# A nanobody against a Microbacteriaceae thioredoxin family protein

A histidine, the only one in the target sequence, sits in a loop beside the exposed strand that this nanobody is modelled to grip. The target is a thioredoxin family protein from Microbacteriaceae, possibly a single domain of it. Every structure and binding outcome described here comes from computation, and none has been measured.

Target sequence: MKLLFFASSFCEPCIQTRAVLDQASTLVPALTIAELDAVSHEAEAERAGIRSTPTVIVLDQDDAEVFRAEGVPTLNQVLVALAKAV

Starting nanobody: QVQLVESGGGLVQPGGSLRLSCAASGFTLDDTFVAWFRQAPGKEREGVSWLLGGKRFATYVDSVKDRFTISRHNANNTVYLQMNMLKPEDTAIYYCAANKGWIIITDEKDYEYWGQGTQVTVSS

Here is the predicted structure of the unmutated complex.
Amino acid sequence: MKLLFFASSFCEPCIQTRAVLDQASTLVPALTIAELDAVSHEAEAERAGIRSTPTVIVLDQDDAEVFRAEGVPTLNQVLVALAKAV
Amino acid sequence: QVQLVESGGGLVQPGGSLRLSCAASGFTLDDTFVAWFRQAPGKEREGVSWLLGGKRFATYVDSVKDRFTISRHNANNTVYLQMNMLKPEDTAIYYCAANKGWIIITDEKDYEYWGQGTQVTVSS
Repeated sequence: MKLLFFASSFCEPCIQTRAVLDQASTLVPALTIAELDAVSHEAEAERAGIRSTPTVIVLDQDDAEVFRAEGVPTLNQVLVALAKAV
Repeated sequence: QVQLVESGGGLVQPGGSLRLSCAASGFTLDDTFVAWFRQAPGKEREGVSWLLGGKRFATYVDSVKDRFTISRHNANNTVYLQMNMLKPEDTAIYYCAANKGWIIITDEKDYEYWGQGTQVTVSS
């Protein structure tokens, strides 16, 4: 299962989100995370509909979006989304 | 024996097209992030394209945007880079790279698996 993490510099909520994702990664070894700076990748962020950072997107096996959080997600929200992506 | 093998490089005239292939063996490209990097003579290696989650999440460096298309064909465990409207400045060795786990997409050190590269030369 894949997770996209859009972050930016000088973003305290992004630090909190990174901590949540680190916990999820430990609990779910098959989790693959791609981290992108939304400012450096502005065109990509726009195509993905990113309006703020942090934004977390979970993709299933067919690369369909099954979860999106704007702001800091809870660990439980992430784990539930990963279960849906299986 | 995990391996990525690039193919499809060659010599082409400006304005021409090439399709690069990156075939994986020893693992599946499912649940991986795949990227193409290139290194021109005398330059640092740079990211070119990233396949993060199908077409909607395909990403490109500005200099190849609208000319290059990255795609994955799971049936043959292969990622492709379609290169159109090629220019002399596209001349480089092209590498595919893949990772499981957490990556910062532009950071080469985060990619665990690399091919040996395929040469693309754009010249009259």

Residues are numbered sequentially along each chain, not by an antibody scheme. In the starting model, the binder's CDR3 pairs backbone to backbone with the strand carrying target I33 and E35, and reaches the histidine, H41. CDR1 lies near the target's N-terminus, while CDR2 covers target L4, L36 and L59 and extends to the loop at D63.

All mutations are in the binder. Each mutant is made from, and compared with, the best design so far, called the template.

## CDR2 and the target's D63 loop

G53S+F57I, both in CDR2, is expected to reduce affinity sharply. Binder F57 rests on a hydrophobic patch formed by target L4, A48, I57 and L59, whereas the isoleucine only grazes L4 and A48. The new serine leans on target D63, and binder R56 loses its salt bridge to target E65. A short, branched side chain probably covers the patch less well than a ring, though the serine may share the blame. The template is unchanged.

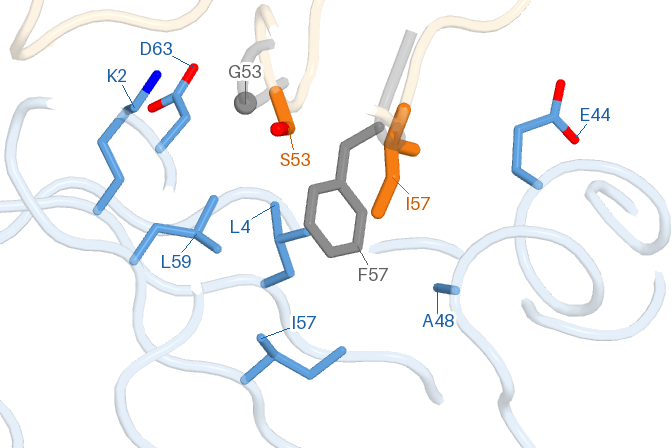
G53S+F57I near target L4, A48, I57, L59 and D63, with old side chains in gray, new ones in orange and target residues in blue. Throughout, dashed lines are the polar contacts of just the one model drawn; the discussion ignores those that don't recur across predictions.

G54F, in CDR2, is expected to make no real difference. The backbone at this position keeps its hydrogen bond to target D63, and the added ring lies against the same residue. A charged loop residue presumably offers little reward for hydrophobic packing, and the template keeps its glycine.

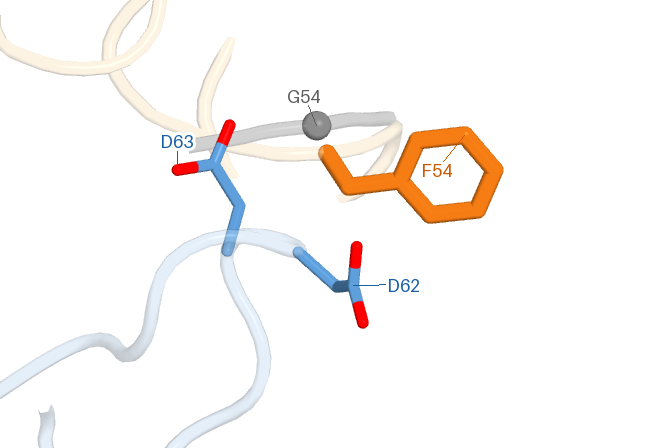
G54F beside target D62 and D63.

The CDR2 pair L52I+G54L is expected to hurt. Isoleucine touches target L36 as leucine does, and binder L54 keeps the backbone bond to target D63 while packing against D62 and D63. The visible losses lie elsewhere, as binder R56 gives up its salt bridge to target E65, and framework R72 its bridge to D63. These may outweigh the added packing, and neither mutation is kept.

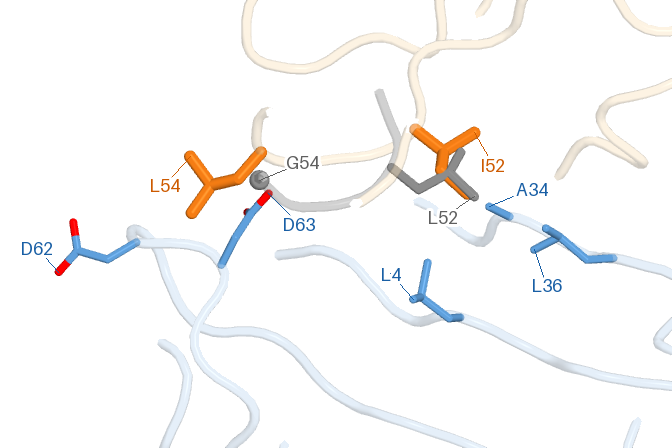
L52I+G54L with target L4, A34, L36, D62 and D63.

## The strand edge and the hydrophobic patch

T32D+G101D, in CDR1 and CDR3, is expected to hurt badly, and no reliable complex emerges. In the template, binder T32 hardly reaches target K2, while binder G101 forms a backbone hydrogen bond with target I33. A charged side chain where the backbones meet could disturb their pairing, but the effects of the aspartates cannot be separated. Both are discarded.

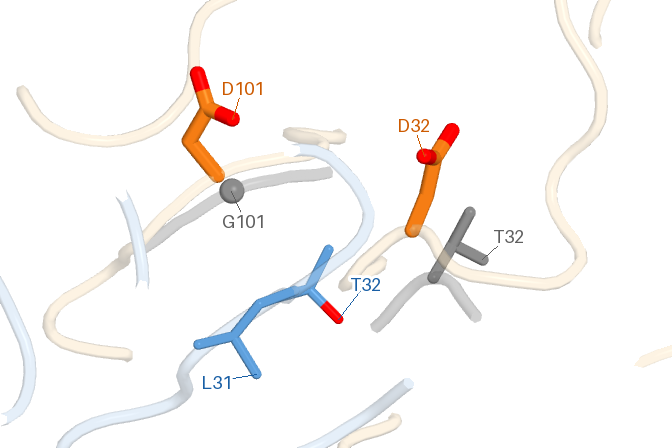
T32D+G101D near target L31 and T32.

For F57G+T106V, in CDR2 and CDR3, a large drop in affinity is expected. The binder's placement becomes too uncertain for new contacts to be read. Glycine removes the ring that covers target L4, A48, I57 and L59, whereas binder T106 only brushes target H41 in the template. The missing ring is the likelier cause, and the template stands.

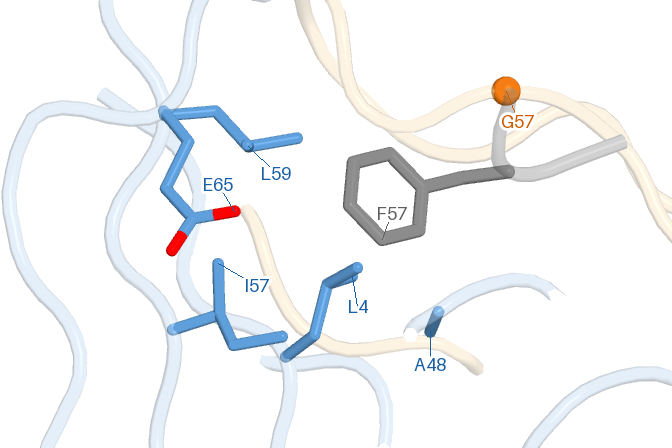
F57G overlaid on the template's pose, with target L4, A48, I57, L59 and E65.

D31G+L52R, in CDR1 and CDR2, is expected to reduce affinity greatly and is not kept. The mutant has no dependable binding pose. Glycine cannot reproduce the side-chain hydrogen bond from binder D31 to the backbone of target M1, and arginine brings a charge to the spot where leucine meets target L36. Either change could plausibly disrupt the interface.

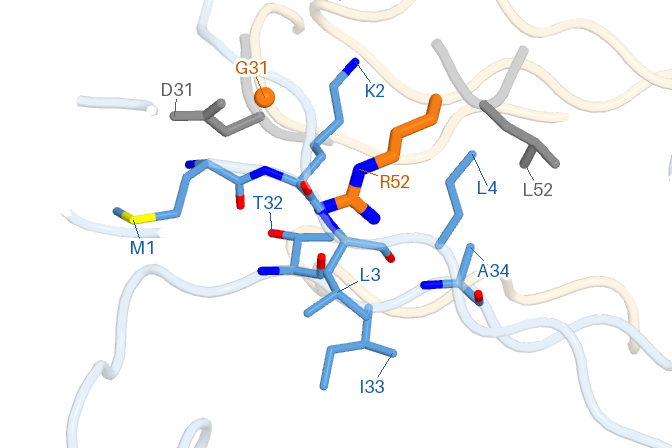
D31G+L52R overlaid on the template's pose, with target M1, K2, L4, T32 and A34.

F57A, alone in CDR2, is expected to hurt severely. With the ring cut back to a methyl group, the binder no longer settles convincingly on the target. This mutant isolates position 57, and together with the isoleucine and glycine mutants it suggests that the patch around target L4 and L59 needs a large hydrophobic partner. Phenylalanine stays.

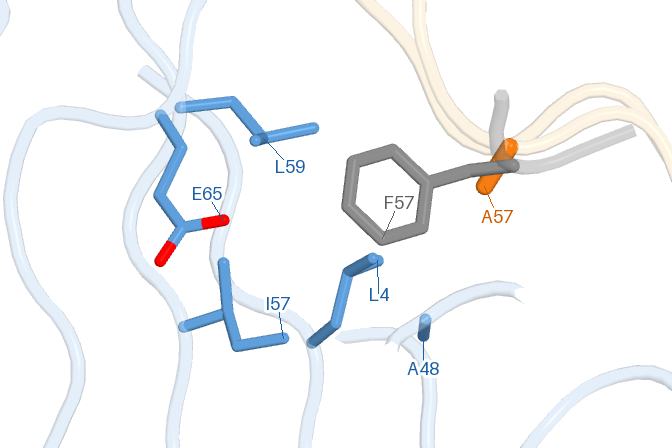
F57A overlaid on the template's pose, with target L4, A48, I57 and L59.

With D31T+G54Q, in CDR1 and CDR2, affinity is expected to fall steeply. The template's contacts here are binder D31 with target M1 and T32, and the backbone of binder G54 with target D63. The mutant gives no trustworthy pose, so contacts cannot explain the size of the loss or assign it to either mutation. Neither is carried forward.

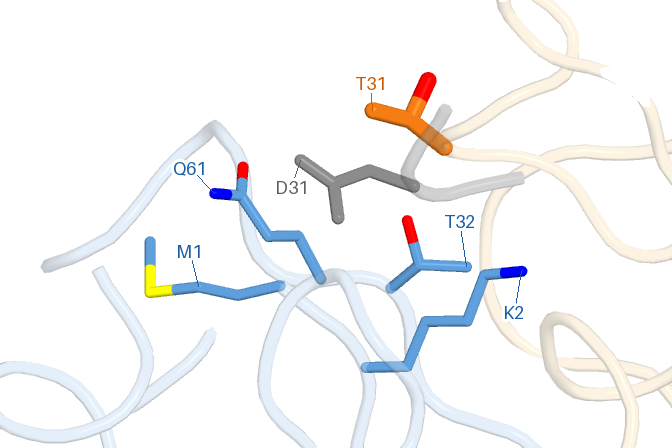
D31T near target M1, K2, T32 and Q61.

L52M, in CDR2, is expected to enhance affinity. Leucine packs against target L36, and methionine keeps that contact while also reaching target L4. Its longer, flexible side chain appears to fill more of the hydrophobic surface between these strand residues. This mutant becomes the template.

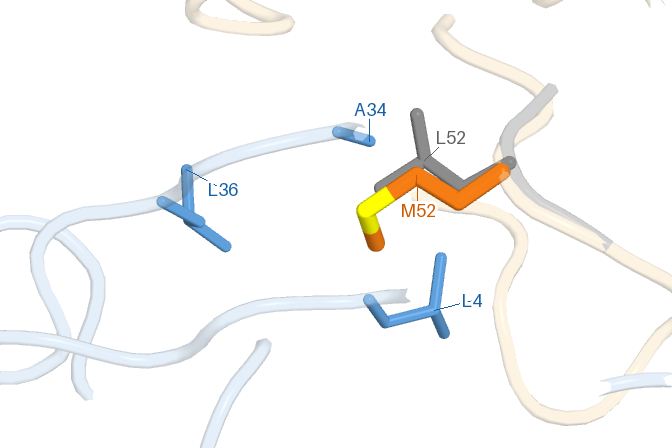
L52M with target L4, A34 and L36.

## The helix flank and the polar rim

W102Y, in CDR3, is expected to reduce affinity. The tryptophan spans target F5 and I33 in the sheet and R18, L21 and D22 in the neighbouring helix, and it hydrogen-bonds to target E35. Tyrosine preserves that bond and still touches R18 and I33, but loses F5, L21 and D22. Binder T106 also slips off target H41. The smaller ring seems unable to fill the space between helix and sheet, so tryptophan is retained.

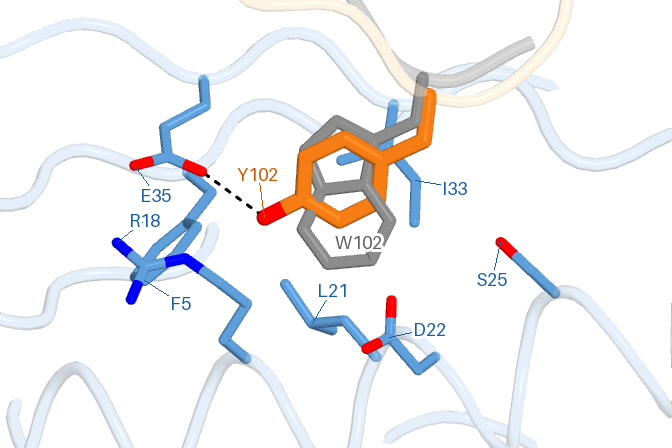
W102Y among target F5, R18, L21, D22, I33 and E35.

G54S, in CDR2, is expected to hurt. The backbone hydrogen bond to target D63 disappears and the serine makes only faint contact, although binder R56 gains a bond to the backbone of target R47. Bulk is an unlikely explanation, since phenylalanine is tolerated here in the earlier template. A shift in the loop may be responsible, and glycine remains.

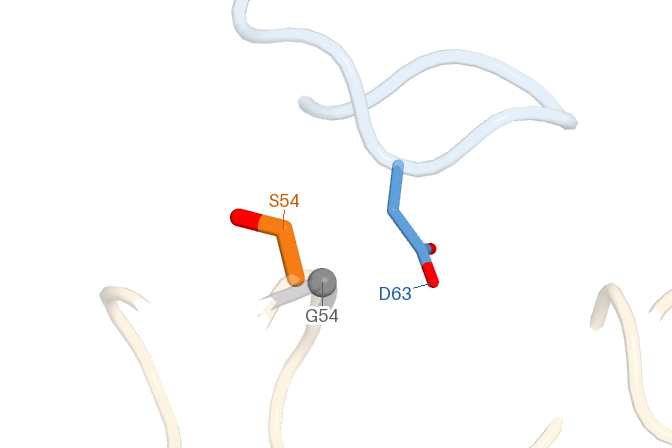
G54S beside target D63.

D31N+R56T, in CDR1 and CDR2, is expected to lower affinity. The asparagine keeps the aspartate's hydrogen bonds to target M1 and T32, and adds a bond to the backbone of target A30. In this template, binder R56 bonds to the backbone of target A48 and forms a salt bridge with E65, despite the like charge of target R68 nearby. Threonine loses these interactions and only skims target R47 and A48, which probably accounts for the decline. The pair is set aside.

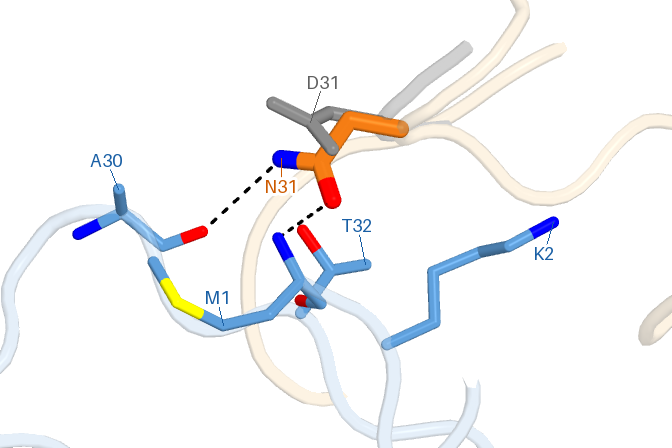
D31N with target M1, K2, A30 and T32.

The CDR3 mutant I104E+T106E is expected to hurt. Binder I104 packs against target E35, a contact that nearly vanishes with glutamate, perhaps because the acids repel. At position 106, glutamate adds a hydrogen bond to target H41, and binder I103 and I105 gain packing on target A34 and H41, respectively. These gains point to position 104 as the likelier liability, without proving it. The template is unchanged.

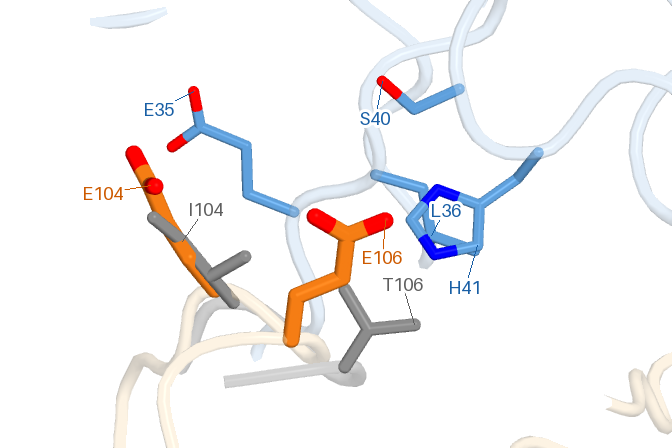
I104E+T106E near target E35, L36, S40 and H41.

G101K+W102F, also in CDR3, is expected to reduce affinity substantially. Lysine loses the glycine's backbone bond to target I33. Phenylalanine holds on to target R18 and I33 but leaves F5, L21 and D22, and it has no donor for the hydrogen bond to E35. New contacts from binder K100 to target T32 and from binder R56 to target A48 evidently do not compensate. Strand pairing and ring packing appear to suffer together, and both mutations are dropped.

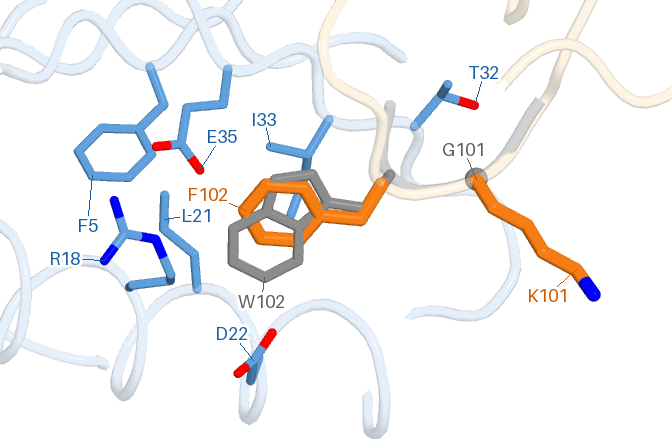
G101K+W102F with target F5, R18, L21, D22, I33 and E35.

R56T on its own, in CDR2, is expected to hurt greatly. Threonine lacks the length and charge that connect the arginine to target A48 and E65, and the predicted pose becomes unreliable. The same mutation fares less badly alongside D31N, which suggests that the asparagine offsets part of the loss. Arginine stays.

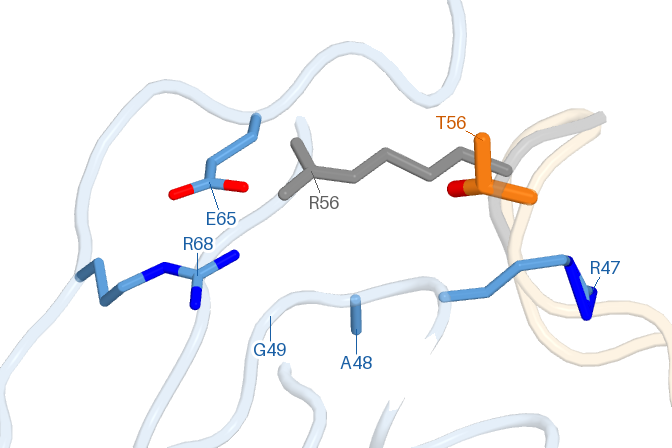
R56T near target R47, A48, E65 and R68.

For F33V+R56G, in CDR1 and CDR2, a major loss of affinity is expected, with no credible pose. Binder F33 covers target K2, L4, T32, I33 and A34, a surface that valine is probably too small to span. However, replacing R56 is already damaging by itself, so this mutant does not establish how much the ring contributes. The template keeps both residues.

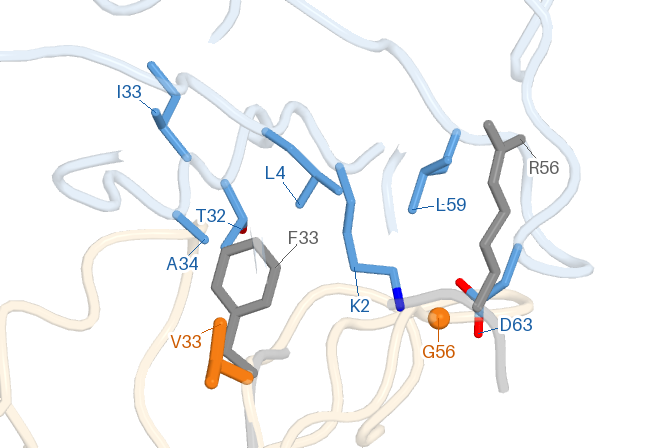
F33V+R56G overlaid on the template's pose, with target K2, L4, T32, I33 and A34.

## The target's H41 loop and L36 surface

I103V+T106D, in CDR3, is expected to help. Valine preserves the backbone bonds to target I33 and E35 and packs on A34, a contact the isoleucine lacks in this template. Aspartate adds a hydrogen bond to target H41, and binder W50 and I105 also close in on the histidine. In exchange, hydrogen bonds from binder D31 to target T32 and from binder T59 to target E44 are lost.

Valine suits an extended strand, and a carboxylate is a natural acceptor for a histidine ring, so either mutation may contribute. Glutamate makes a similar bond in the less favorable I104E+T106E mutant, so that bond alone does not ensure a gain. The new pair enters the template.

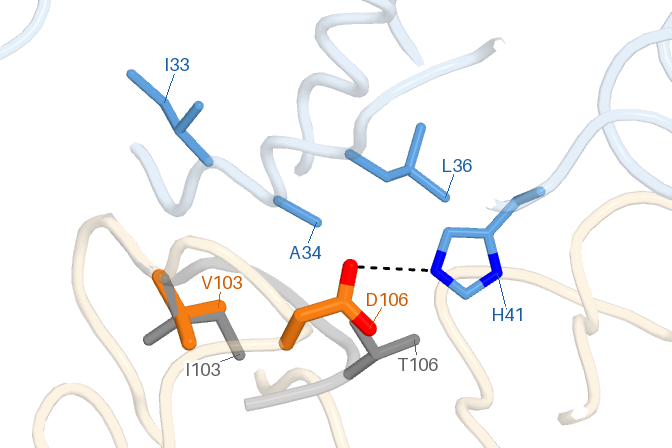
I103V+T106D with target I33, A34, L36 and H41.

D31N+M52L, in CDR1 and CDR2, is expected to enhance affinity. Position 31 now makes only light contact, the aspartate with target T32 and the asparagine with M1, K2 and T32. In this template, methionine lies on target A34 and L36, while the restored leucine lies on L4 and L36. Both favorable changes at position 52 thus bring contact with target L4, suggesting that this reach matters more than which of the two residues provides it. The asparagine may also contribute, and both mutations are kept.

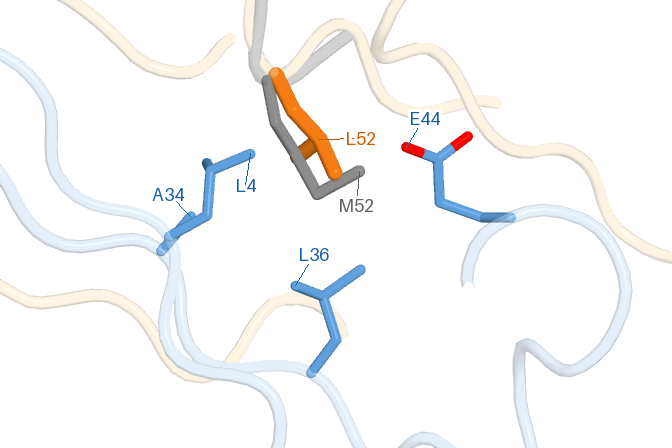
M52L with target L4, A34, L36 and E44.

## The whole interface

The D31N+M52L mutant is the best design overall. It differs from the start by D31N+I103V+T106D, with position 52 back at leucine. Its interface is predicted with confidence, and it is expected to bind much better than the starting nanobody.

Final nanobody: QVQLVESGGGLVQPGGSLRLSCAASGFTLDNTFVAWFRQAPGKEREGVSWLLGGKRFATYVDSVKDRFTISRHNANNTVYLQMNMLKPEDTAIYYCAANKGWVIIDDEKDYEYWGQGTQVTVSS

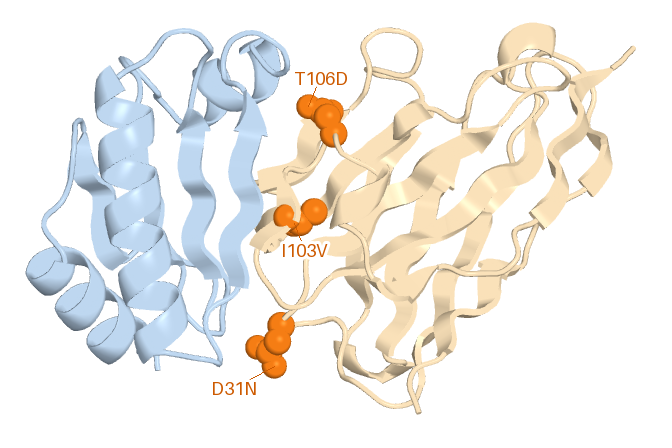
The final complex, with the target in pale blue, the binder in pale orange and side chains that differ from the start as orange spheres.

The predictions favor a binder that pairs with the target's exposed strand and covers the hydrophobic surfaces on either side. Binder G101, V103 and I105 supply the backbone bonds to target I33 and E35, and I104 packs against E35. Tryptophan is preferred at 102, where it bridges sheet and helix and bonds to E35. Across the sheet, the favored arrangement has a large hydrophobic ring at 57, leucine or methionine at 52 reaching target L4 and L36, and the original phenylalanine at 33, which is never tested alone.

At the rim, the best model uses aspartate at binder 106 for target H41, the backbone of G54 and the charge of R72 for target D63, and a neutral asparagine at 31. The predictions also favor keeping R56, although its salt bridge to target E65 is not among the final contacts. They argue against smaller side chains at 56, 57 and 102, and against serine at 54. Charged residues at 52, 101 and 104 also look best avoided, though that evidence comes only from paired mutations.